The target is a methyltransferase type 11 domain-containing protein.

Target sequence: MKIRKQLLSFVESQYENPRGVLGWYMGEKMIHQHKRETYWSIEKLNLQEDEHLLEIGCGAGYGLQLLAEKSAVRKVTGLDISHTILLSSRIRNKRALREQKVQLVHGSVQNLPFSDRVFSRILSIHSIYFWEDLHKAMSEIYRVLKPGGIVFITLSDGKDGMKWKAISSMVEDNLIPTMNQLNFKNVSIERGPSSRGYHTIAVLGKR

Starting binder sequence: MDFDFDNLPDFLGSLDDAELEAVDLIINGDENDPGYLAKAYIAVQYMRKLRKAMPELSDEQVIDITRARVPFF

Structure prediction before any mutation:
Amino acid sequence: MKIRKQLLSFVESQYENPRGVLGWYMGEKMIHQHKRETYWSIEKLNLQEDEHLLEIGCGAGYGLQLLAEKSAVRKVTGLDISHTILLSSRIRNKRALREQKVQLVHGSVQNLPFSDRVFSRILSIHSIYFWEDLHKAMSEIYRVLKPGGIVFITLSDGKDGMKWKAISSMVEDNLIPTMNQLNFKNVSIERGPSSRGYHTIAVLGKR
Amino acid sequence: MDFDFDNLPDFLGSLDDAELEAVDLIINGDENDPGYLAKAYIAVQYMRKLRKAMPELSDEQVIDITRARVPFF
Repeated sequence: MKIRKQLLSFVESQYENPRGVLGWYMGEKMIHQHKRETYWSIEKLNLQEDEHLLEIGCGAGYGLQLLAEKSAVRKVTGLDISHTILLSSRIRNKRALREQKVQLVHGSVQNLPFSDRVFSRILSIHSIYFWEDLHKAMSEIYRVLKPGGIVFITLSDGKDGMKWKAISSMVEDNLIPTMNQLNFKNVSIERGPSSRGYHTIAVLGKR
Repeated sequence: MDFDFDNLPDFLGSLDDAELEAVDLIINGDENDPGYLAKAYIAVQYMRKLRKAMPELSDEQVIDITRARVPFF
């Protein structure tokens, strides 16, 4: 069909033309639109000094850009399962990457490619929905957190006055019990600001 | 979730109704966007991963949650 031929031609042009990375970069303008929950999440991390952060599901790197600008942050690592979207994050964070304030990693929360007890803070925004094994993911998060480190997981539990039962059940019946079983302390839920009609919550825990 | 261009013809033929809706929204959002096909591919990959992780979601919920993650549309 005509649509498939157009897509194939486009794909071939991106592989042969370095400007395919430019197409990813131009898409960045739309990603900044969940800005409210990102600012809220970063504020709630209560960054002190010399923080070493991991952002799981960093996407095109908006959160990384904001974190890299903070004097409290020594280093922030962004991890995403999509190599393709990380190209956008590389462009957005070019200076911070050169200065080694930001690091990008292609990987999965199911098997974090980091040593034990590395990070003082772990942030994830709008990524948990895609984690197939919450126990494995939270076990890896616990492993790479420093003692006393905090994980902050931001997600939507509904939109436009309607709750998503499947998400509420995932949080209440799976995530929180899993975090307790893994010995996270001070496990709690916080309500955040609505964003584009989405109802925002975060789940927190301390190692 | 690597961008797999080797199977693009099969990918196009495999789109279900919700995936077609998301792709249509992306393409019609900015007809001059040189990255709209790559955005469409990413959105569909997230939708499929979401369905695998949470198979009880409705098509509307899959679209809304994917849009929360990747606001391409």

All structures and effects on binding described here come from computational prediction, not from laboratory measurement.

The first variant swaps the binder's leucine 15 to methionine, in a loop where Leu15 has no consistent contact with the target. The change is predicted to hurt binding severely, so the starting design remains the running best. The variant cannot be placed reliably on the target, and the contacts do not explain why.

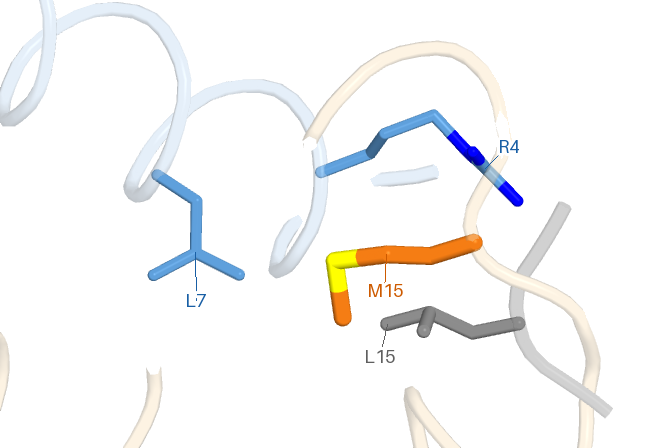
Leucine 15 to methionine, with the old side chain in gray, the new one in orange, and target residues Arg4 and Leu7 in blue. The close-ups each come from a single predicted structure, whose polar contacts are dashed; the text follows the consensus of the predictions, so the two can differ.

In binder helix 3, the next swap is isoleucine 42 to phenylalanine. Ile42 rests against the target's Thr84. For the binder carrying this swap, predicted association is strongly disfavored relative to the running best, and Ile42 stays. No dependable binding arrangement emerges. An aromatic ring may be too bulky for a site that suits a compact, branched side chain.

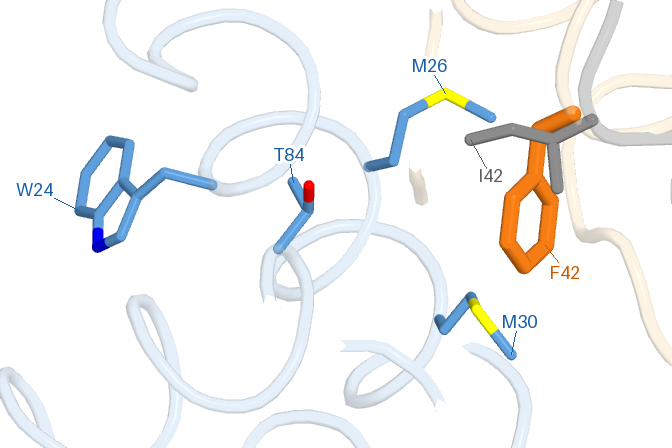
Isoleucine 42 to phenylalanine, with target residues Trp24, Met26, Met30 and Thr84.

Glutamine 61 to glutamate alters a helix 4 residue that lies against the target's Trp164. This variant is expected to bind more loosely than the running best and is dropped. Its placement on the target is uncertain. The two side chains are similar in shape, so the cost may come from putting a negative charge beside the tryptophan ring.

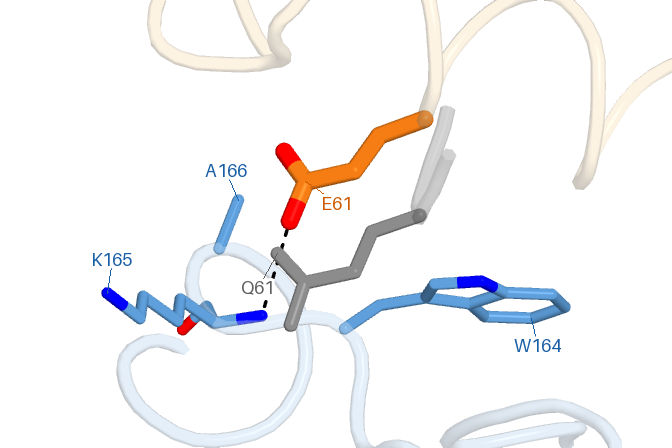
Glutamine 61 to glutamate, with target residues Trp164, Lys165 and Ala166.

Proline 9 to aspartate falls in binder helix 1, where Pro9 makes no lasting target contact. The change seems to hurt predicted binding badly, and Pro9 is retained. The modelled complex is unreliable. Proline's rigid ring may help shape the start of this helix, but the contacts offer no explanation.

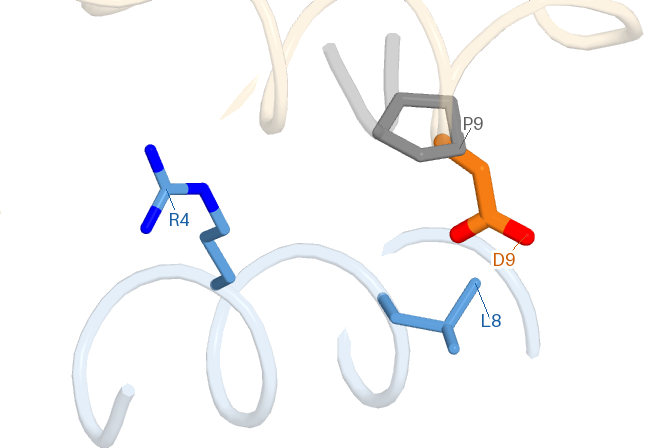
Proline 9 to aspartate, with target residues Arg4 and Leu8.

Isoleucine 65 to methionine replaces a helix 4 side chain nestled among the target's Tyr129, Trp164 and Ile167. Computed affinity is much lower than for the running best, so Ile65 stays. The variant finds no convincing position on the target. Methionine is also hydrophobic, which suggests that this patch needs isoleucine's shorter, stiffer shape as well.

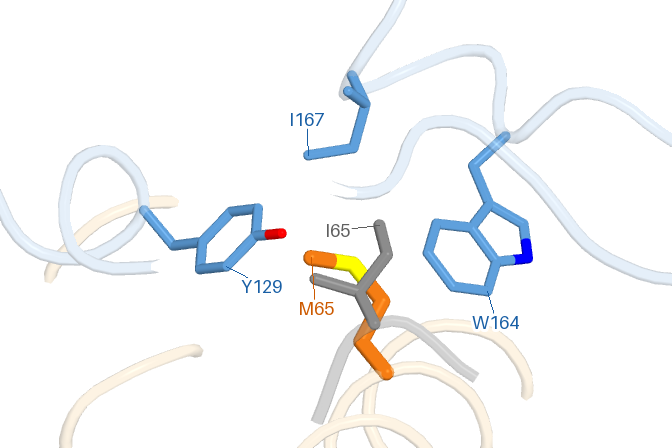
Isoleucine 65 to methionine, with target residues Tyr129, Trp164 and Ile167.

Proline 71 to threonine changes the loop after binder helix 4, where Pro71 leans on the target's His34. Following the swap, the binder is predicted to bind far more weakly, and the running best stands. The new contacts cannot be assigned with confidence. Removing the ring may loosen the binder's tail and its fit against His34.

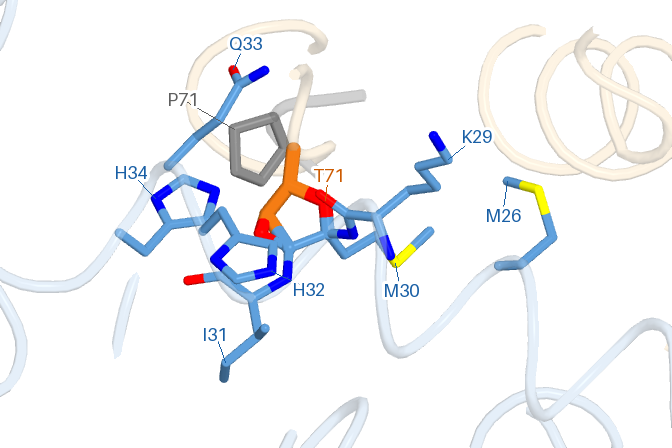
Proline 71 to threonine, with target residues including Met30, Ile31 and His34.

Alanine 68 to leucine enlarges a helix 4 residue that touches the target's His126 and Tyr198. The change is predicted to help binding greatly, and this variant becomes the running best. Leu68 keeps those partners, reaches the target's Trp164 and forms a backbone hydrogen bond to its His34. Nearby, binder Asp64 now rests on Tyr198 and trades its backbone hydrogen bond to that residue for a side-chain one. Binder Pro71 picks up the target's Met30, while binder Arg69 leaves His126. Leucine probably fills space among the aromatic rings that alanine leaves empty.

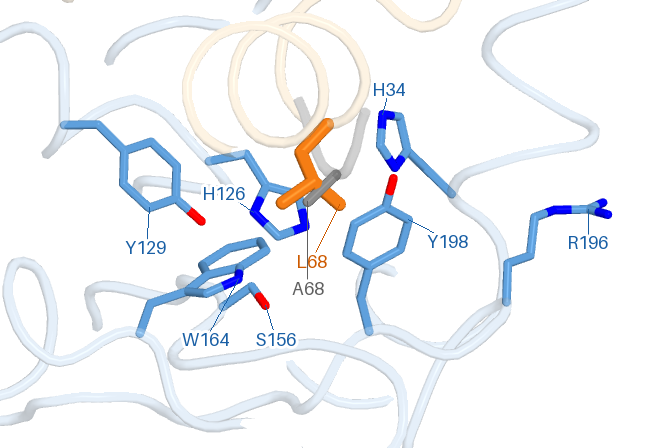
Alanine 68 to leucine, with target residues including His34, His126, Trp164 and Tyr198.

With Leu68 in place, phenylalanine 73 to arginine changes the binder's C-terminal residue, which only grazes the target's Gln33. Modelled association is disfavored relative to the running best, and the swap is dropped. Arg73 finds no stable partner. Among several shifts elsewhere, binder Tyr46 loses its hydrogen bond to the target's Asp80, and binder Ile27 leaves the target's Phe10. The effect may be indirect, as the local contacts do not account for it.

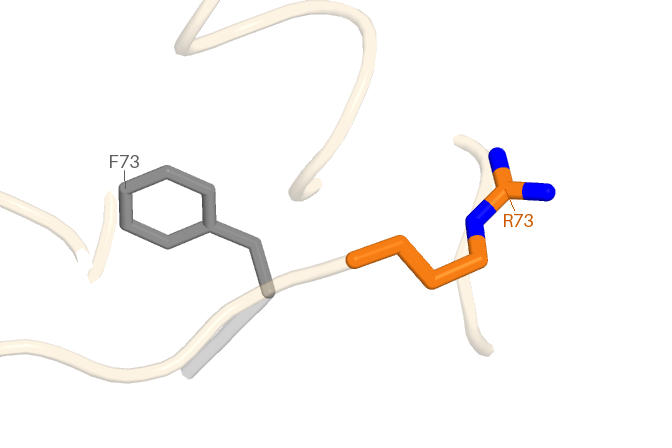
Phenylalanine 73 to arginine, with no target residue near enough to draw.

Aspartate 33 to leucine affects a binder loop residue that brushes the target's Tyr25. This variant is expected to bind much more loosely than the running best, so Asp33 stays. Leu33 has no persistent target contact, and the whole binder shifts. Its Leu8, Leu12 and Leu15 lose their respective contacts with the target's Tyr15, Leu8 and Arg4, although its Met1 gains a backbone hydrogen bond with the target's Ile81. Aspartate may support a loop shape that keeps the binder aligned.

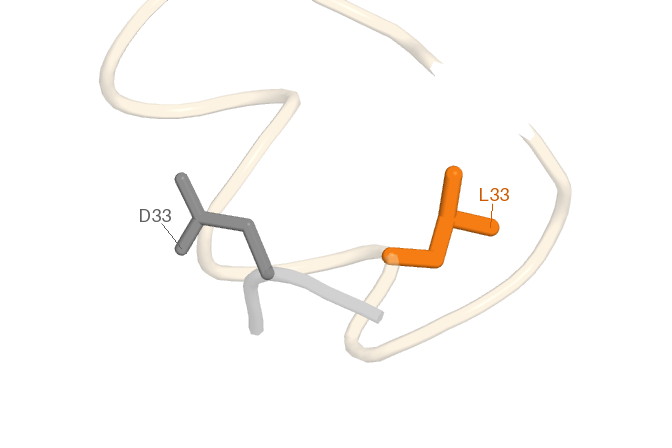
Aspartate 33 to leucine, with the old binder overlaid on the new pose and no target residue near enough to draw.

Lysine 49 to histidine sits in binder helix 3, where Lys49 lies against the target's Phe130 and forms a salt bridge with its Glu132. The change seems to do little to predicted binding and is not carried forward. His49 touches both residues, hydrogen bonding to Glu132 and to the backbone of Phe130, while binder Ile27 loses the target's Phe10. The new hydrogen bonds plausibly offset the lost salt bridge.

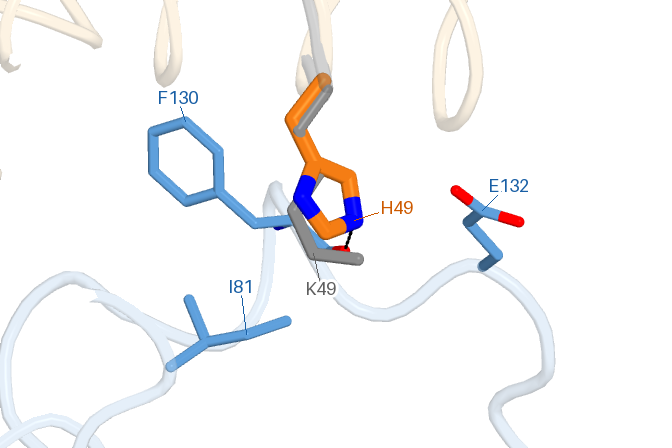
Lysine 49 to histidine, with target residues Ile81, Phe130 and Glu132.

Arginine 67 to glutamate reverses a positive charge in binder helix 4 that sits near the target's likewise positive Lys159. Computed affinity is similar to that of the running best, which keeps Arg67. Glu67 forms a salt bridge with the target's Arg196 and a hydrogen bond to its Tyr198, but binder Asp64 loses its own hydrogen bond to that tyrosine. The gains and the loss may roughly cancel.

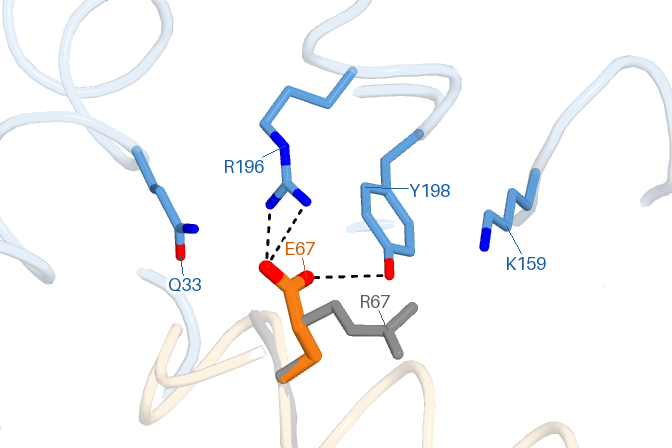
Arginine 67 to glutamate, with target residues Gln33, Lys159, Arg196 and Tyr198.

The next swap is isoleucine 65 to tryptophan. In the running best, Ile65 touches the target's Tyr129, Phe130, Trp164 and Ile167. Following the swap, the binder is predicted to bind far more weakly, and Ile65 is retained. Trp65 holds on to Trp164 and Ile167 and reaches the target's Ala166, but loses Tyr129 and Phe130. Binder Leu8, Leu12 and Ile27 also lose contacts near the target's N-terminus. The large ring probably cannot sit where isoleucine does.

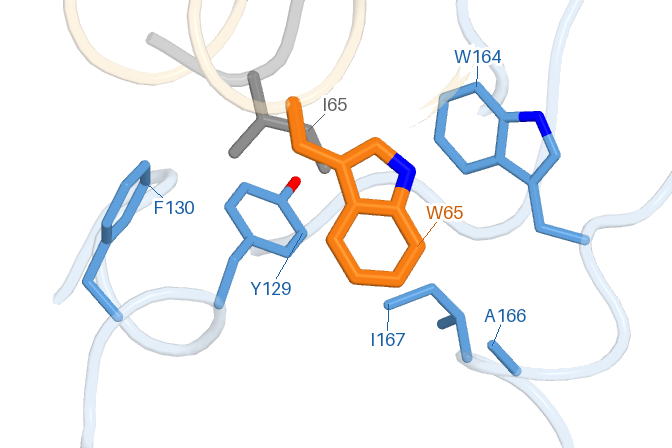
Isoleucine 65 to tryptophan, with target residues Tyr129, Phe130, Trp164, Ala166 and Ile167.

Valine 70 to leucine lies just past binder helix 4, where Val70 lightly touches the target's Met30 and Ile85. The change is predicted to help binding, and Leu70 joins Leu68 in the running best. Leu70 itself only skims Ile85. Binder Arg67 is no longer close to the target's Lys159, while binder Leu68 and Pro71 lose their contacts with the target's His34 and Met30, respectively. Reduced charge repulsion may contribute, but the contacts do not clearly explain the gain.

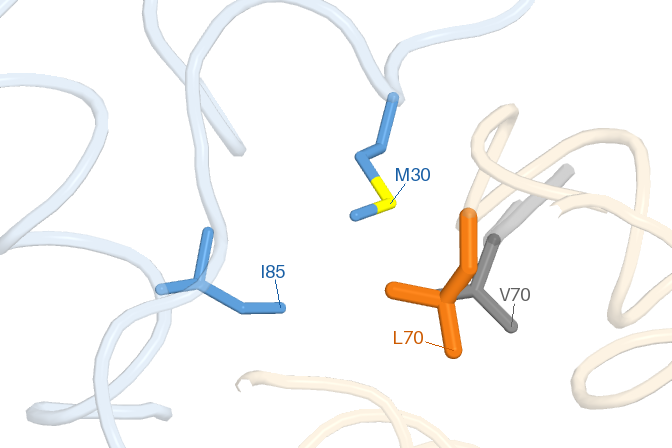
Valine 70 to leucine, with target residues Met30 and Ile85.

Isoleucine 42 to glutamine puts a polar side chain in helix 3, where Ile42 now rests on the target's Thr84 and Ile85. Predicted association is disfavored relative to the running best, so Ile42 stays. Gln42 instead touches the target's Met26 and hydrogen bonds to its Ser82. Binder Met1, Ile27 and Tyr36 lose the target's Ser82, Phe10 and Gln14, respectively. The new hydrogen bond apparently cannot replace isoleucine's compact, nonpolar fit.

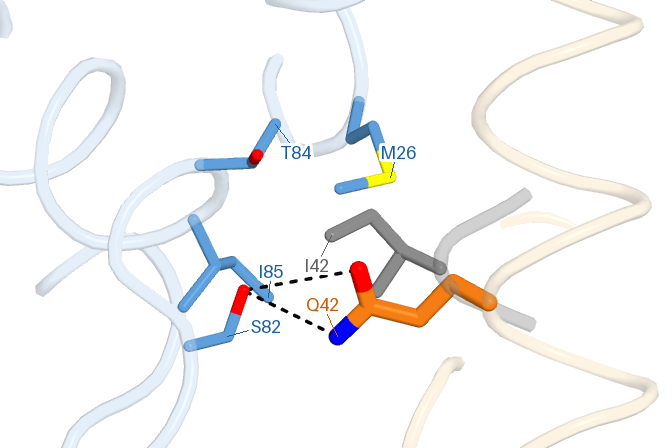
Isoleucine 42 to glutamine, with target residues Met26, Ser82, Thr84 and Ile85.

Isoleucine 65 to leucine moves the branch point of the side chain that sits among the target's Tyr129, Phe130, Trp164 and Ile167. This variant is expected to bind more loosely than the running best and is dropped. Leu65 keeps all these partners but Phe130. Binder Arg69 gains a hydrogen bond to the target's Ser127, while binder Met1, Ile27 and Tyr36 again lose contacts. Together with methionine and tryptophan, leucine suggests that exact shape matters here.

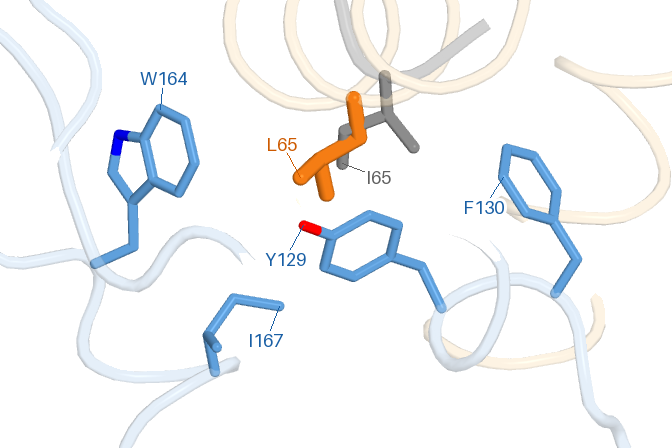
Isoleucine 65 to leucine, with target residues Tyr129, Phe130, Trp164 and Ile167.

Phenylalanine 73 to arginine is now applied to the binder carrying Leu70, in which Phe73 has no regular target partner. The change seems to hurt predicted binding, and Phe73 stays. Arg73 lies against the target's Lys29 and their backbones hydrogen bond, but this brings positive charges together. Binder Met1, Ile27 and Tyr36 lose their earlier contacts with the target's Ser82, Phe10 and Gln14. Repulsion is unlikely to be the whole reason, since arginine also fares worse when it has no target partner.

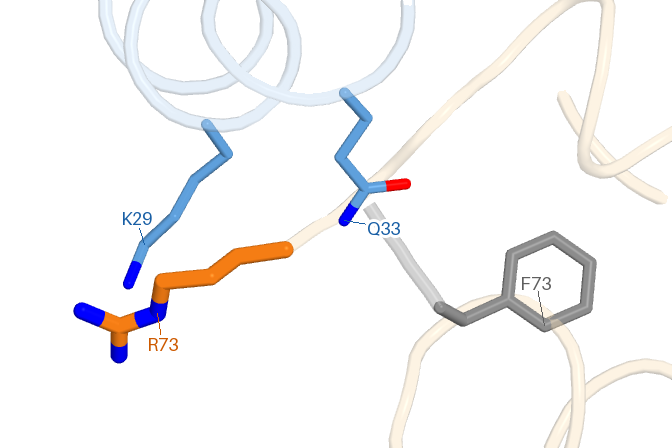
Phenylalanine 73 to arginine, with the old binder overlaid on the new pose and target residues Lys29 and Gln33.

The best design overall combines alanine 68 to leucine with valine 70 to leucine. It is predicted to bind far better than the starting design, and its interface is modelled with confidence.

Final binder sequence: MDFDFDNLPDFLGSLDDAELEAVDLIINGDENDPGYLAKAYIAVQYMRKLRKAMPELSDEQVIDITRLRLPFF

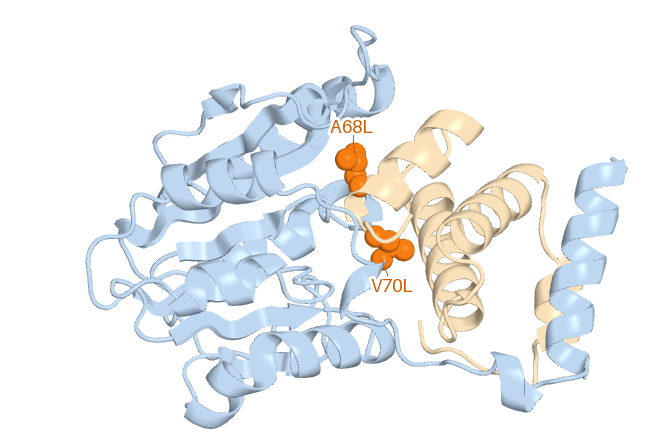
The whole final complex, with the target in pale blue, the binder in pale orange and the side chains that differ from the start as orange spheres.

For this target, the predictions favor closely fitted hydrophobic side chains on binder helices 3 and 4. Leucine suits position 68, against the target's His126, Trp164 and Tyr198. Isoleucine is preferred at 65, among the target's Tyr129, Phe130, Trp164 and Ile167, and at 42, against its Thr84 and Ile85. Leucine is favored over valine at 70 despite little direct contact. Around this core, modelled salt bridges link binder Lys49 and Lys52 to the target's Glu132, binder Asp64 to its Lys159, and binder Arg69 to its Asp80. Histidine at 49 and glutamate at 67 are tolerated without a predicted gain.

On the binder, the predictions argue against aromatic bulk at 42 or 65, glutamine at 42, even methionine or leucine at 65, glutamate at 61 and arginine at 73. They also favor keeping Pro71, along with Pro9, Leu15 and Asp33, where the swaps tried are very costly even though the replaced residues have little or no target contact at the time.